The target, a bacterial anti-sigma factor antagonist: MVQGFSASTTHLDNGIVAVHLHGYLDAYTAPQLDEMLGSLVEQGVTRVIMDCAELEYISSAGLGVFMAHLEPLRSAGGDLKICSLNERIATIMDMLGFQHIFHITEHPDQAYAAFMQHPDRQ

The starting binder, a nanobody: EVQLVESGGGLVQPGGSLRLSCAASGFTSSILGMAWFRQAPGKEREFVAESLGSGETFYGASVVGRFTMSRDDSKNTVYLQMNSLRAEDTAVYYCAADGPFTGGFGPEYWGQGTLVTVSS

The two are predicted to dock like this:
């Protein structure tokens, strides 16, 4: 069964929000994520973990959403950290050199721990 | 103008084989990858296979071991060899290409699809 796209949030301690991505993030579904991240920023969230464990597909348009929100979050003293990439998506990230731009971890616990090592960078 | 043209669809019996082709034209720069998707009536699109610019190929769980994607860069064409076909493989198969990443929302390209019917 092919699934569309959905995203849900978990509010963690210390103002960190994990965004759990499911399904296919492409040009048709990217606006949904863009709107959600914008809403989190309006609520004052600056520390985001993109949990990609259930993300099956991403296009360049989907990656564009990650990029569009990175600098705003960092300028606000936070970050957008990415975790749990499948092999296909990790390969795309390597092709684009995104390991030099984003903080990427294998598991969400590592992303959370990285926020805790720099508490004044919300 | 970027164009993706699928061909090779048709009627085939269960257990049979079919080879799809997708000819790409109009690209002037490297793309992230070319992929096959399929859509059965009343269902959402399903990822089938992708050949990335890195040379790696990935498959959806429902087709791994049965389908093989290959690429002929000299013809800008990708192929999908479908073996051991099942009734559940009946769908319109779409070729897709993900354009170059530009730091924002990049373009996606889709063919018009080719119908594969697996029926006795």
């Amino acid at each position: 069964m092919v699934q569309g796209f959905s995203a849900s949030t978990t509010h963690l301690d210390n103002g960190i929000v994990a965004v759990h991505l499911h399904g296919y993030l492409d040009a048709y579904t990217a606006p949904q994520l863009d709107e959600m991240l914008g809403s989190l920023v309006e609520q004052g969230v600056t520390r985001v973990i993109m949990d990609c464990a259930e993300l099956e597909y991403i296009s360049s348009a989907g990656l564009g959403v990650f990029m569009a929100h990175l600098e705003p979050l960092r300028s606000a003293g936070g970050d957008l950290k990415i975790c749990s990439l499948n092999e296909r998506i990790a390969t795309i990230m390597d092709m684009l050199g995104f390991q030099h731009i984003f903080h990427i971890t294998e598991h969400p616990d590592q992303a959370y721990a990285a926020f805790m090592q720099h508490p004044d960078r919300q | 103008e970027v164009q993706l043209v699928e061909s090779g669809g048709g009627l085939v019996q269960p257990g049979g084989s079919l080879r799809l082709s997708c000819a790409a034209s109009g690209f002037t720069s490297s793309i992230l990858g070319m992929a096959w998707f399929r859509q059965a009536p009343g269902k959402e699109r399903e990822f089938v296979a992708e050949s990335l610019g890195s040379g790696e190929t990935f498959y959806g769980a429902s087709v791994v071991g049965r389908f093989t994607m290959s690429r002929d860069d000299s013809k800008n064409t990708v192929y999908l060899q479908m073996n051991s076909l099942r009734a559940e493989d009946t769908a319109v198969y779409y070729c897709a290409a993900d354009g170059p990443f530009t730091g924002g929302f990049g373009p996606e390209y889709w063919g018009q699809g080719t119908l594969v019917t697996v029926s006795s």

The site combined a greasy helical surface, including the target's Ile92, Met95 and Leu96, with polar residues such as Ser59, Ser60 and Arg88. The nanobody's CDR2 loop lay against target Arg88, Thr91 and Met95, its CDR3 loop gathered around target Ser60, and its framework residues Phe37 and Phe47 rested on target Tyr24 and Tyr57. Numbering runs sequentially along each chain, with no antibody scheme. Every structure and effect on binding here is a computed prediction, presumably a reasonable guess, and none was measured.

The first candidate made two replacements in CDR3, D98I and F101P, and ranked far worse than the start. Binder Asp98 had hydrogen-bonded to the side chain and backbone of target Ser60, while binder Phe101 had nestled among target Leu63, Met67, Leu96 and Phe98. Isoleucine cannot make those bonds and proline offers much less surface, so either may explain why no reliable pose emerged.

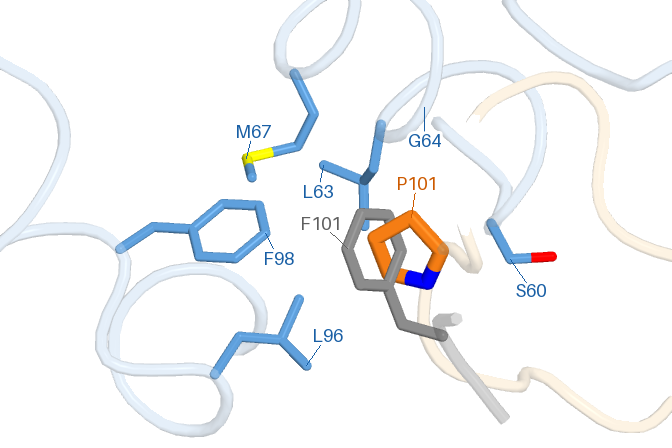
F101P near target Leu63, Met67, Leu96 and Phe98, with the old side chain gray, the new one orange and the target's residues blue. Only one of the repeated predictions is pictured each time, with dashes for its possible hydrogen bonds; the text goes by what most predictions agree on, which may be fewer bonds.

Combining G53L, F105G and E108D also ranked far worse. Glycine at binder position 105 gave up the ring that had touched target Val65. The shorter Asp108 kept the binder's hydrogen bond to the backbone of target Ala27 but lost the one to Ser59, perhaps for lack of reach. Binder position 53 only grazed target Met95 either way.

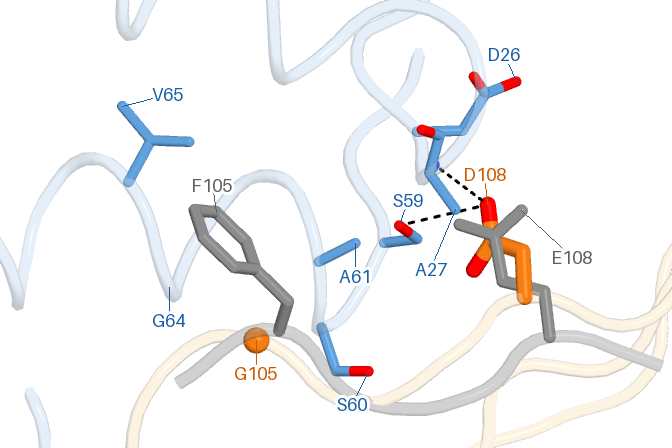
E108D and F105G, with target Asp26, Ala27, Ser59 and Val65.

A candidate carrying F58Y, F101Y and E108N ranked worse than the start. The binder's Tyr58 gained a hydrogen bond to target Thr91, and its Asn108 still bonded to target Ala27 and Ser59 while removing a negative charge beside Asp26. Binder Tyr101, however, had no stable contact, suggesting that its hydroxyl suited the greasy patch poorly.

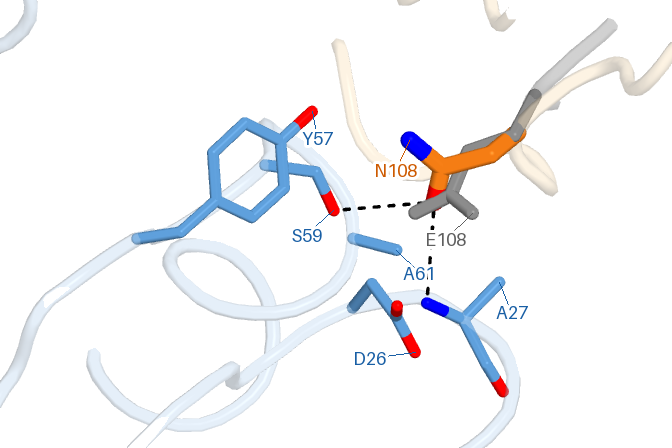
E108N beside target Asp26, Ala27 and Ser59.

With L32F, S54Y and G106L, the nanobody ranked far worse. Its Leu32, in CDR1, had touched target Ser60 and Leu96, its Ser54 had met target Met95, and its Gly106 had skimmed target Ser60 and Ala61. All the replacements added bulk, so crowding is plausible, but the complex was too uncertain to show where.

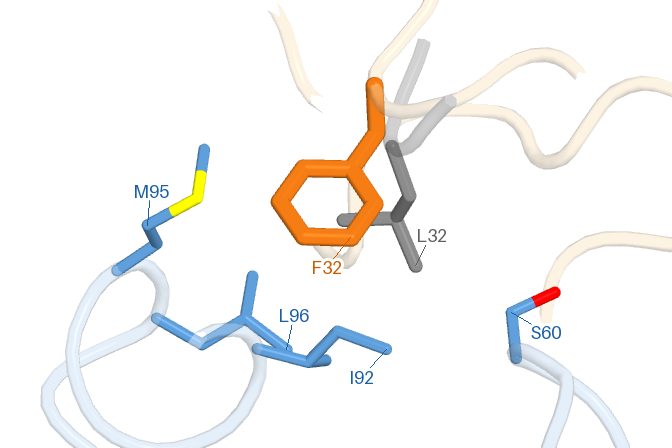
L32F among target Ser60, Ile92, Met95 and Leu96.

Next came E50F, F58D and G103M, which together ranked far worse and gave no dependable pose. In CDR2, they removed Glu50's salt bridge to target Arg88 and put an acid where Phe58 had lain against target Glu87, Arg88 and Thr91. Either change could have been costly. Binder Gly103 had held no steady contact.

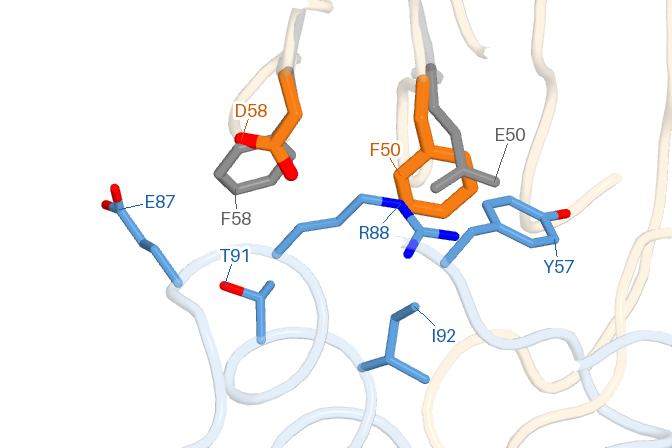
F58D and E50F laid onto the earlier design's pose, with target Glu87, Arg88 and Thr91.

The trio S54T, F58W and F101Y ranked far worse. Binder Thr54 still touched target Met95, now joined by binder Leu32, but Trp58 lost the packing against target Thr91. Of the broad patch that binder Phe101 had covered, tyrosine reached only target Phe98. Even exchanges between aromatic residues changed the fit.

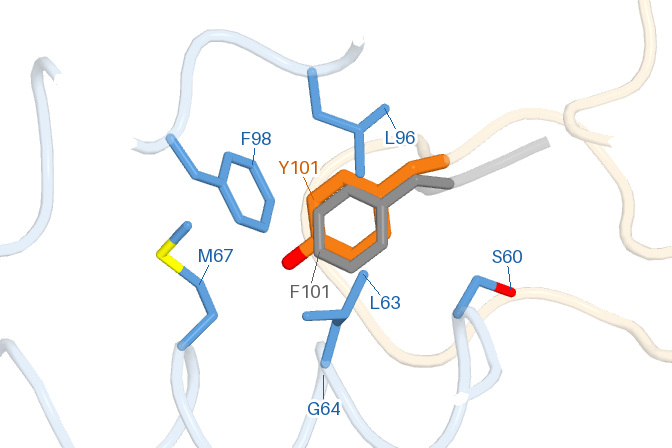
F101Y with target Leu63, Met67, Leu96 and Phe98.

Pairing S54N with P100V ranked better, and this candidate replaced the start as the working design. Binder Asn54 touched target Met95 as serine had, and Val100 brushed target Ser60 where proline had made no lasting contact. Those small differences do not explain the gain, although removing a proline may have let CDR3 settle differently. In this design, binder Phe105 lay against target Ser60, Gly64 and Phe98, and the backbone of binder Gly106 hydrogen-bonded to target Ser60.

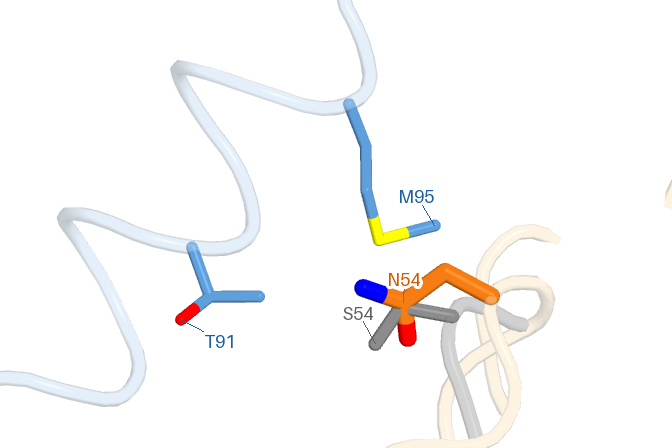
S54N next to target Thr91 and Met95.

Against that working design, E50A with G106L ranked far worse and could not be placed with confidence. Alanine removed the charge that paired with target Arg88. Leucine may also have disturbed the backbone bond from binder position 106 to target Ser60, since glycine can adopt shapes that other residues resist.

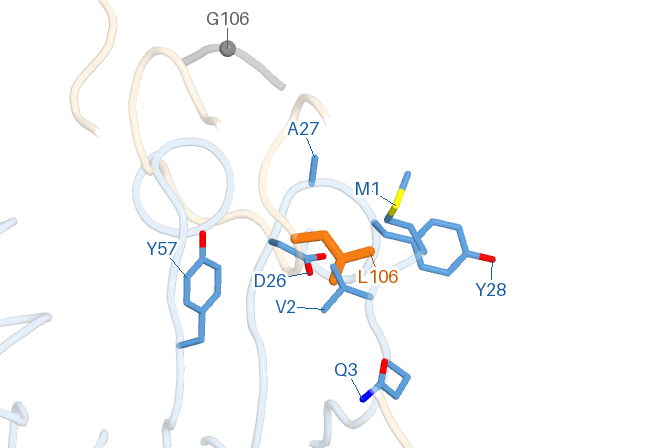
G106L laid onto the earlier design's pose, with target Asp26, Ala27, Tyr28 and Tyr57.

N54S and D98E produced a candidate that ranked far worse, again without a trustworthy pose. The first replacement merely restored a serine that had touched target Met95 in the starting design. Suspicion therefore falls on binder Glu98, which kept the charge but may have been too long to reproduce aspartate's bonds to target Ser60.

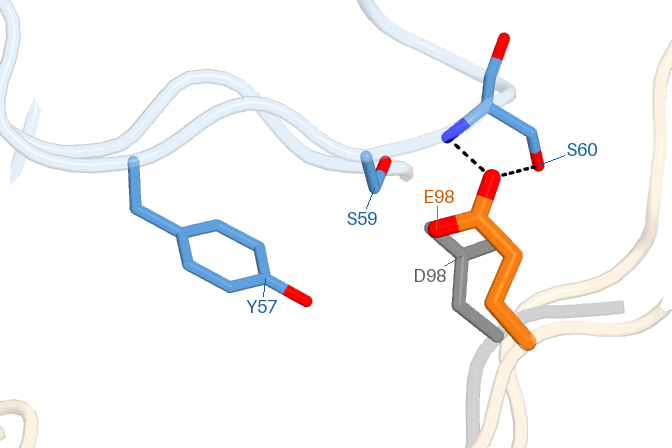
D98E near target Tyr57, Ser59 and Ser60.

Making L32F, D98T and G106S together ranked worse. Binder Phe32 added target Met95 to the Ile92 and Leu96 that leucine had touched, and binder Ser106 kept its backbone bond to target Ser60. The binder's Phe101 also gained packing on target Ser60, Leu63 and Leu96. Yet its Thr98 made no steady contact, and its Gly99 and Phe105 let go of target Ser60, losses that may have outweighed the extra packing.

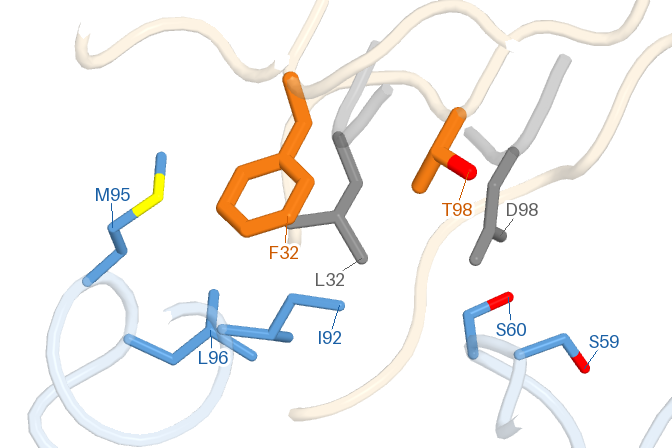
L32F and D98T, with target Ser59, Ser60, Ile92, Met95 and Leu96.

The candidate with L52F, D98L and F105Y ranked far worse, leaving its pose unresolved. Leucine at binder position 98 could not supply side-chain hydrogen bonds to target Ser60. The other replacements enlarged binder residues that were already in contact: Leu52 against target Thr91, Ile92 and Met95, and Phe105 against target Ser60, Gly64 and Phe98.

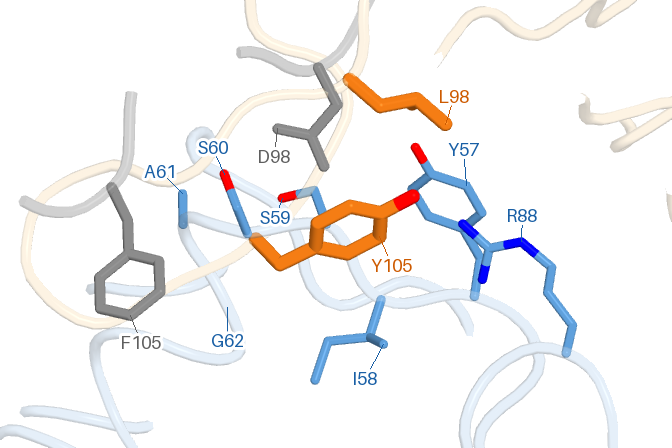
F105Y and D98L laid onto the earlier design's pose, with target Tyr57, Ser59, Ser60 and Ala61.

E50N plus P107F likewise ranked far worse, with no credible placement. Asparagine is polar but neutral, so it could not preserve binder Glu50's salt bridge to target Arg88. Binder Pro107 had made no stable contact, though it may have helped shape CDR3.

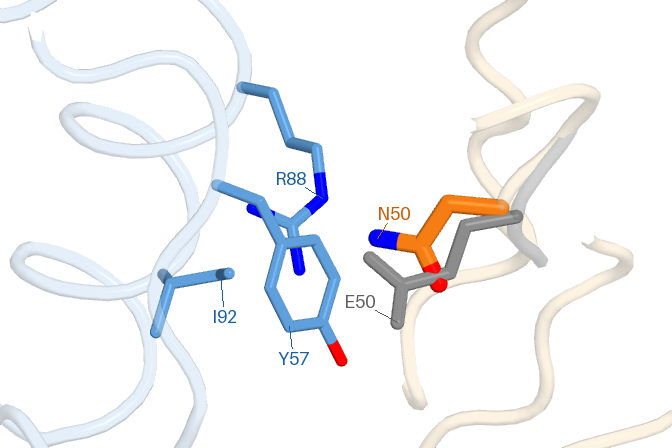
E50N laid onto the earlier design's pose, with target Tyr57, Arg88 and Ile92.

With E56K, T57I and G99M, the nanobody ranked better, and all three entered the working design. The contacts offer little explanation. Binder position 56 still only grazed target Thr91, position 57 had no steady contact, and Met99 kept glycine's backbone bond to target Ser60, while binder Gly106 lost its own. Lysine may have suited the nearby target Glu87 better than glutamate did, but no salt bridge appeared.

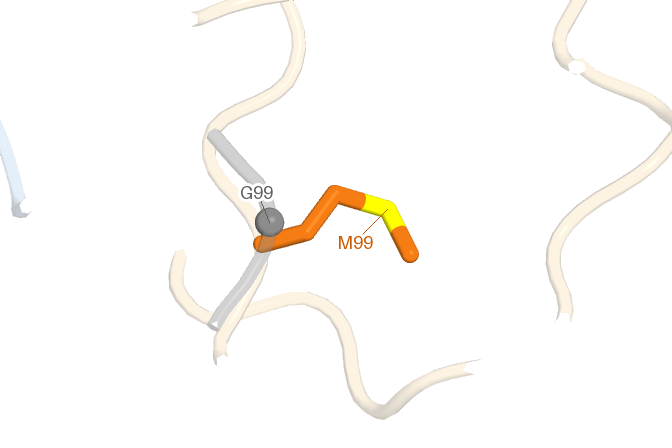
G99M, with no target residue close enough to be drawn.

N54Q and F58D ranked far worse than this new working design. Binder Gln54 slipped off target Met95, and Asp58 kept contact with target Arg88 but lost Glu87 and Thr91. A small acid was probably a poor substitute for a broad ring next to target Glu87. The bond from binder Gly106 to target Ser60 returned without rescuing the candidate.

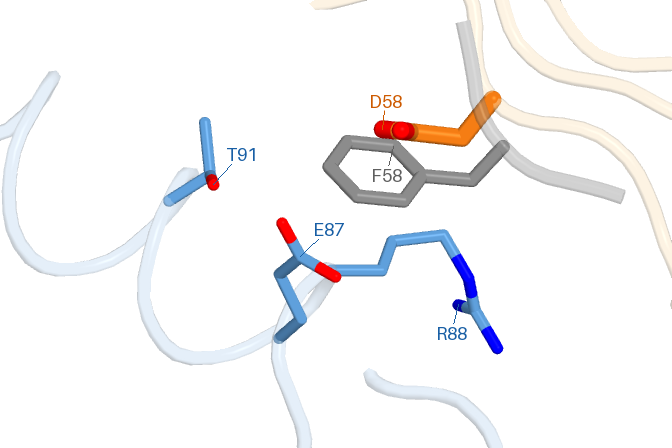
F58D facing target Glu87, Arg88 and Thr91.

Two CDR3 replacements, D98N and P107Y, ranked far worse and yielded no convincing complex. Asparagine resembles aspartate in size but lacks the charge, which may have mattered for bonding to target Ser60. Losing binder Pro107, which only brushed target Ala27, could also have unsettled the loop.

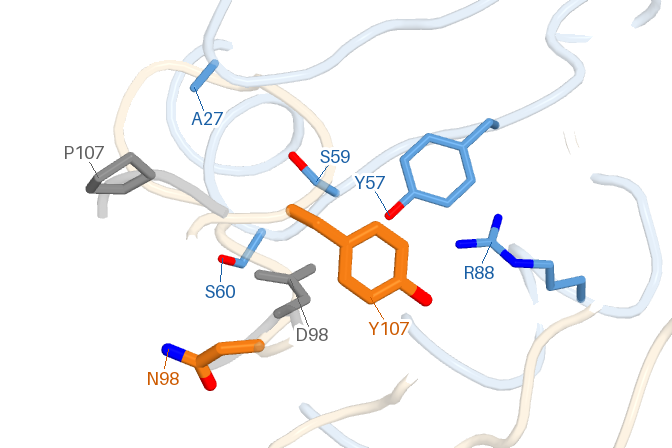
D98N and P107Y laid onto the earlier design's pose, with target Ala27, Ser59 and Ser60.

The set K56S, F58H and M99L ranked worse. Binder Ser56 skimmed target Thr91 just as lysine had, and Leu99 preserved the backbone bond to target Ser60. The visible loss was at binder position 58, where the smaller, more polar histidine met target Glu87 and Arg88 but no longer Thr91.

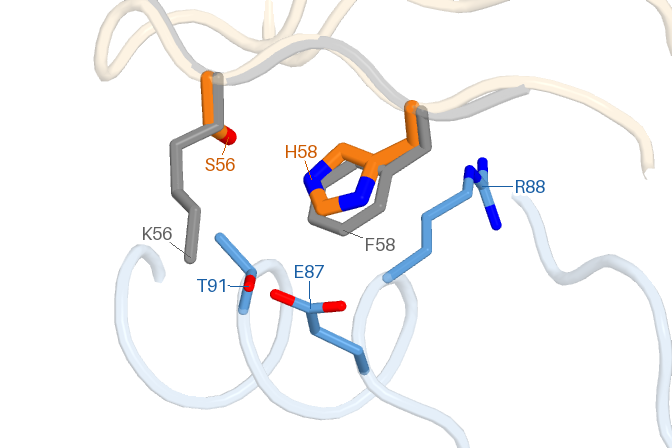
F58H and K56S, with target Glu87, Arg88 and Thr91.

When F58L was combined with E108H, the result ranked far worse and had no reliable pose. Leucine removed the binder's flat ring from target Glu87, Arg88 and Thr91. Histidine, with a different shape and charge, may have failed to replace binder Glu108's hydrogen bonds to target Ala27 and Ser59.

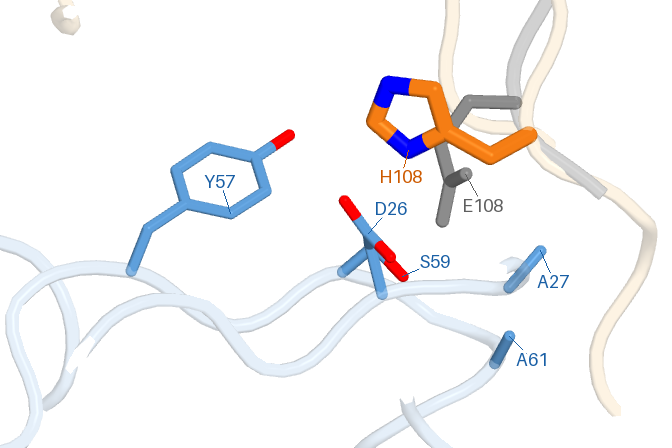
E108H beside target Asp26, Ala27 and Ser59.

S29D and S30G in CDR1, together with G53K in CDR2, ranked better and were kept. Binder positions 29 and 30 had no stable contact before or after, and Lys53 only grazed target Met95, as glycine had. Binder Leu32 even lost its packing on target Leu96, so the contacts leave this gain unexplained.

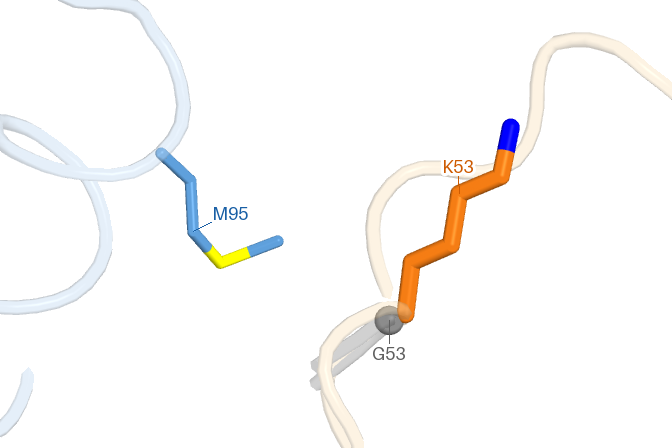
G53K near target Met95.

That candidate was the best overall, ranking far better than the start with a confidently predicted interface. It carried S29D, S30G, G53K, S54N, E56K, T57I, G99M and P100V.

Its sequence: EVQLVESGGGLVQPGGSLRLSCAASGFTDGILGMAWFRQAPGKEREFVAESLKNGKIFYGASVVGRFTMSRDDSKNTVYLQMNSLRAEDTAVYYCAADMVFTGGFGPEYWGQGTLVTVSS

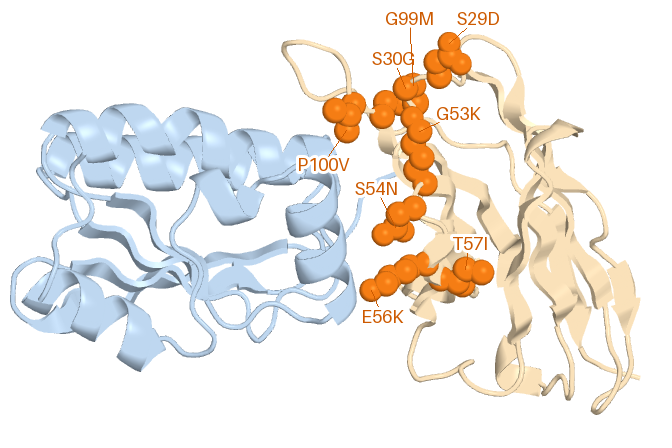
The whole final complex, with the target pale blue, the binder pale orange and the side chains that differ from the start as orange spheres.

For this target, the predictions favored a binder with well-placed acids: Glu50 to pair with target Arg88, Asp98 to hydrogen-bond to target Ser60, and Glu108 to reach target Ala27 and Ser59 despite the nearby Asp26. Around them, the best design kept hydrophobic side chains, with Phe58 across target Glu87, Arg88 and Thr91, Leu52 on target Ile92 and Met95, and Phe105 on target Gly64 and Phe98. Binder Leu32 and Asn54 also met target Met95. Framework Phe37 and Phe47 covered target Tyr24 and Tyr57, though neither was varied.

The predictions argued against neutralizing or resizing those acids, exchanging binder Phe58 even for another ring, or putting a bulky residue in place of binder Gly106 or Pro107. Candidates that replaced binder Phe101 also ranked worse, although it was not among the final contacts. Because replacements always came in groups, each of these preferences is an inference. Predicted binding improved when the central side chains stayed intact and the changes fell on neighboring loop positions that touched the target lightly, through the backbone or not at all.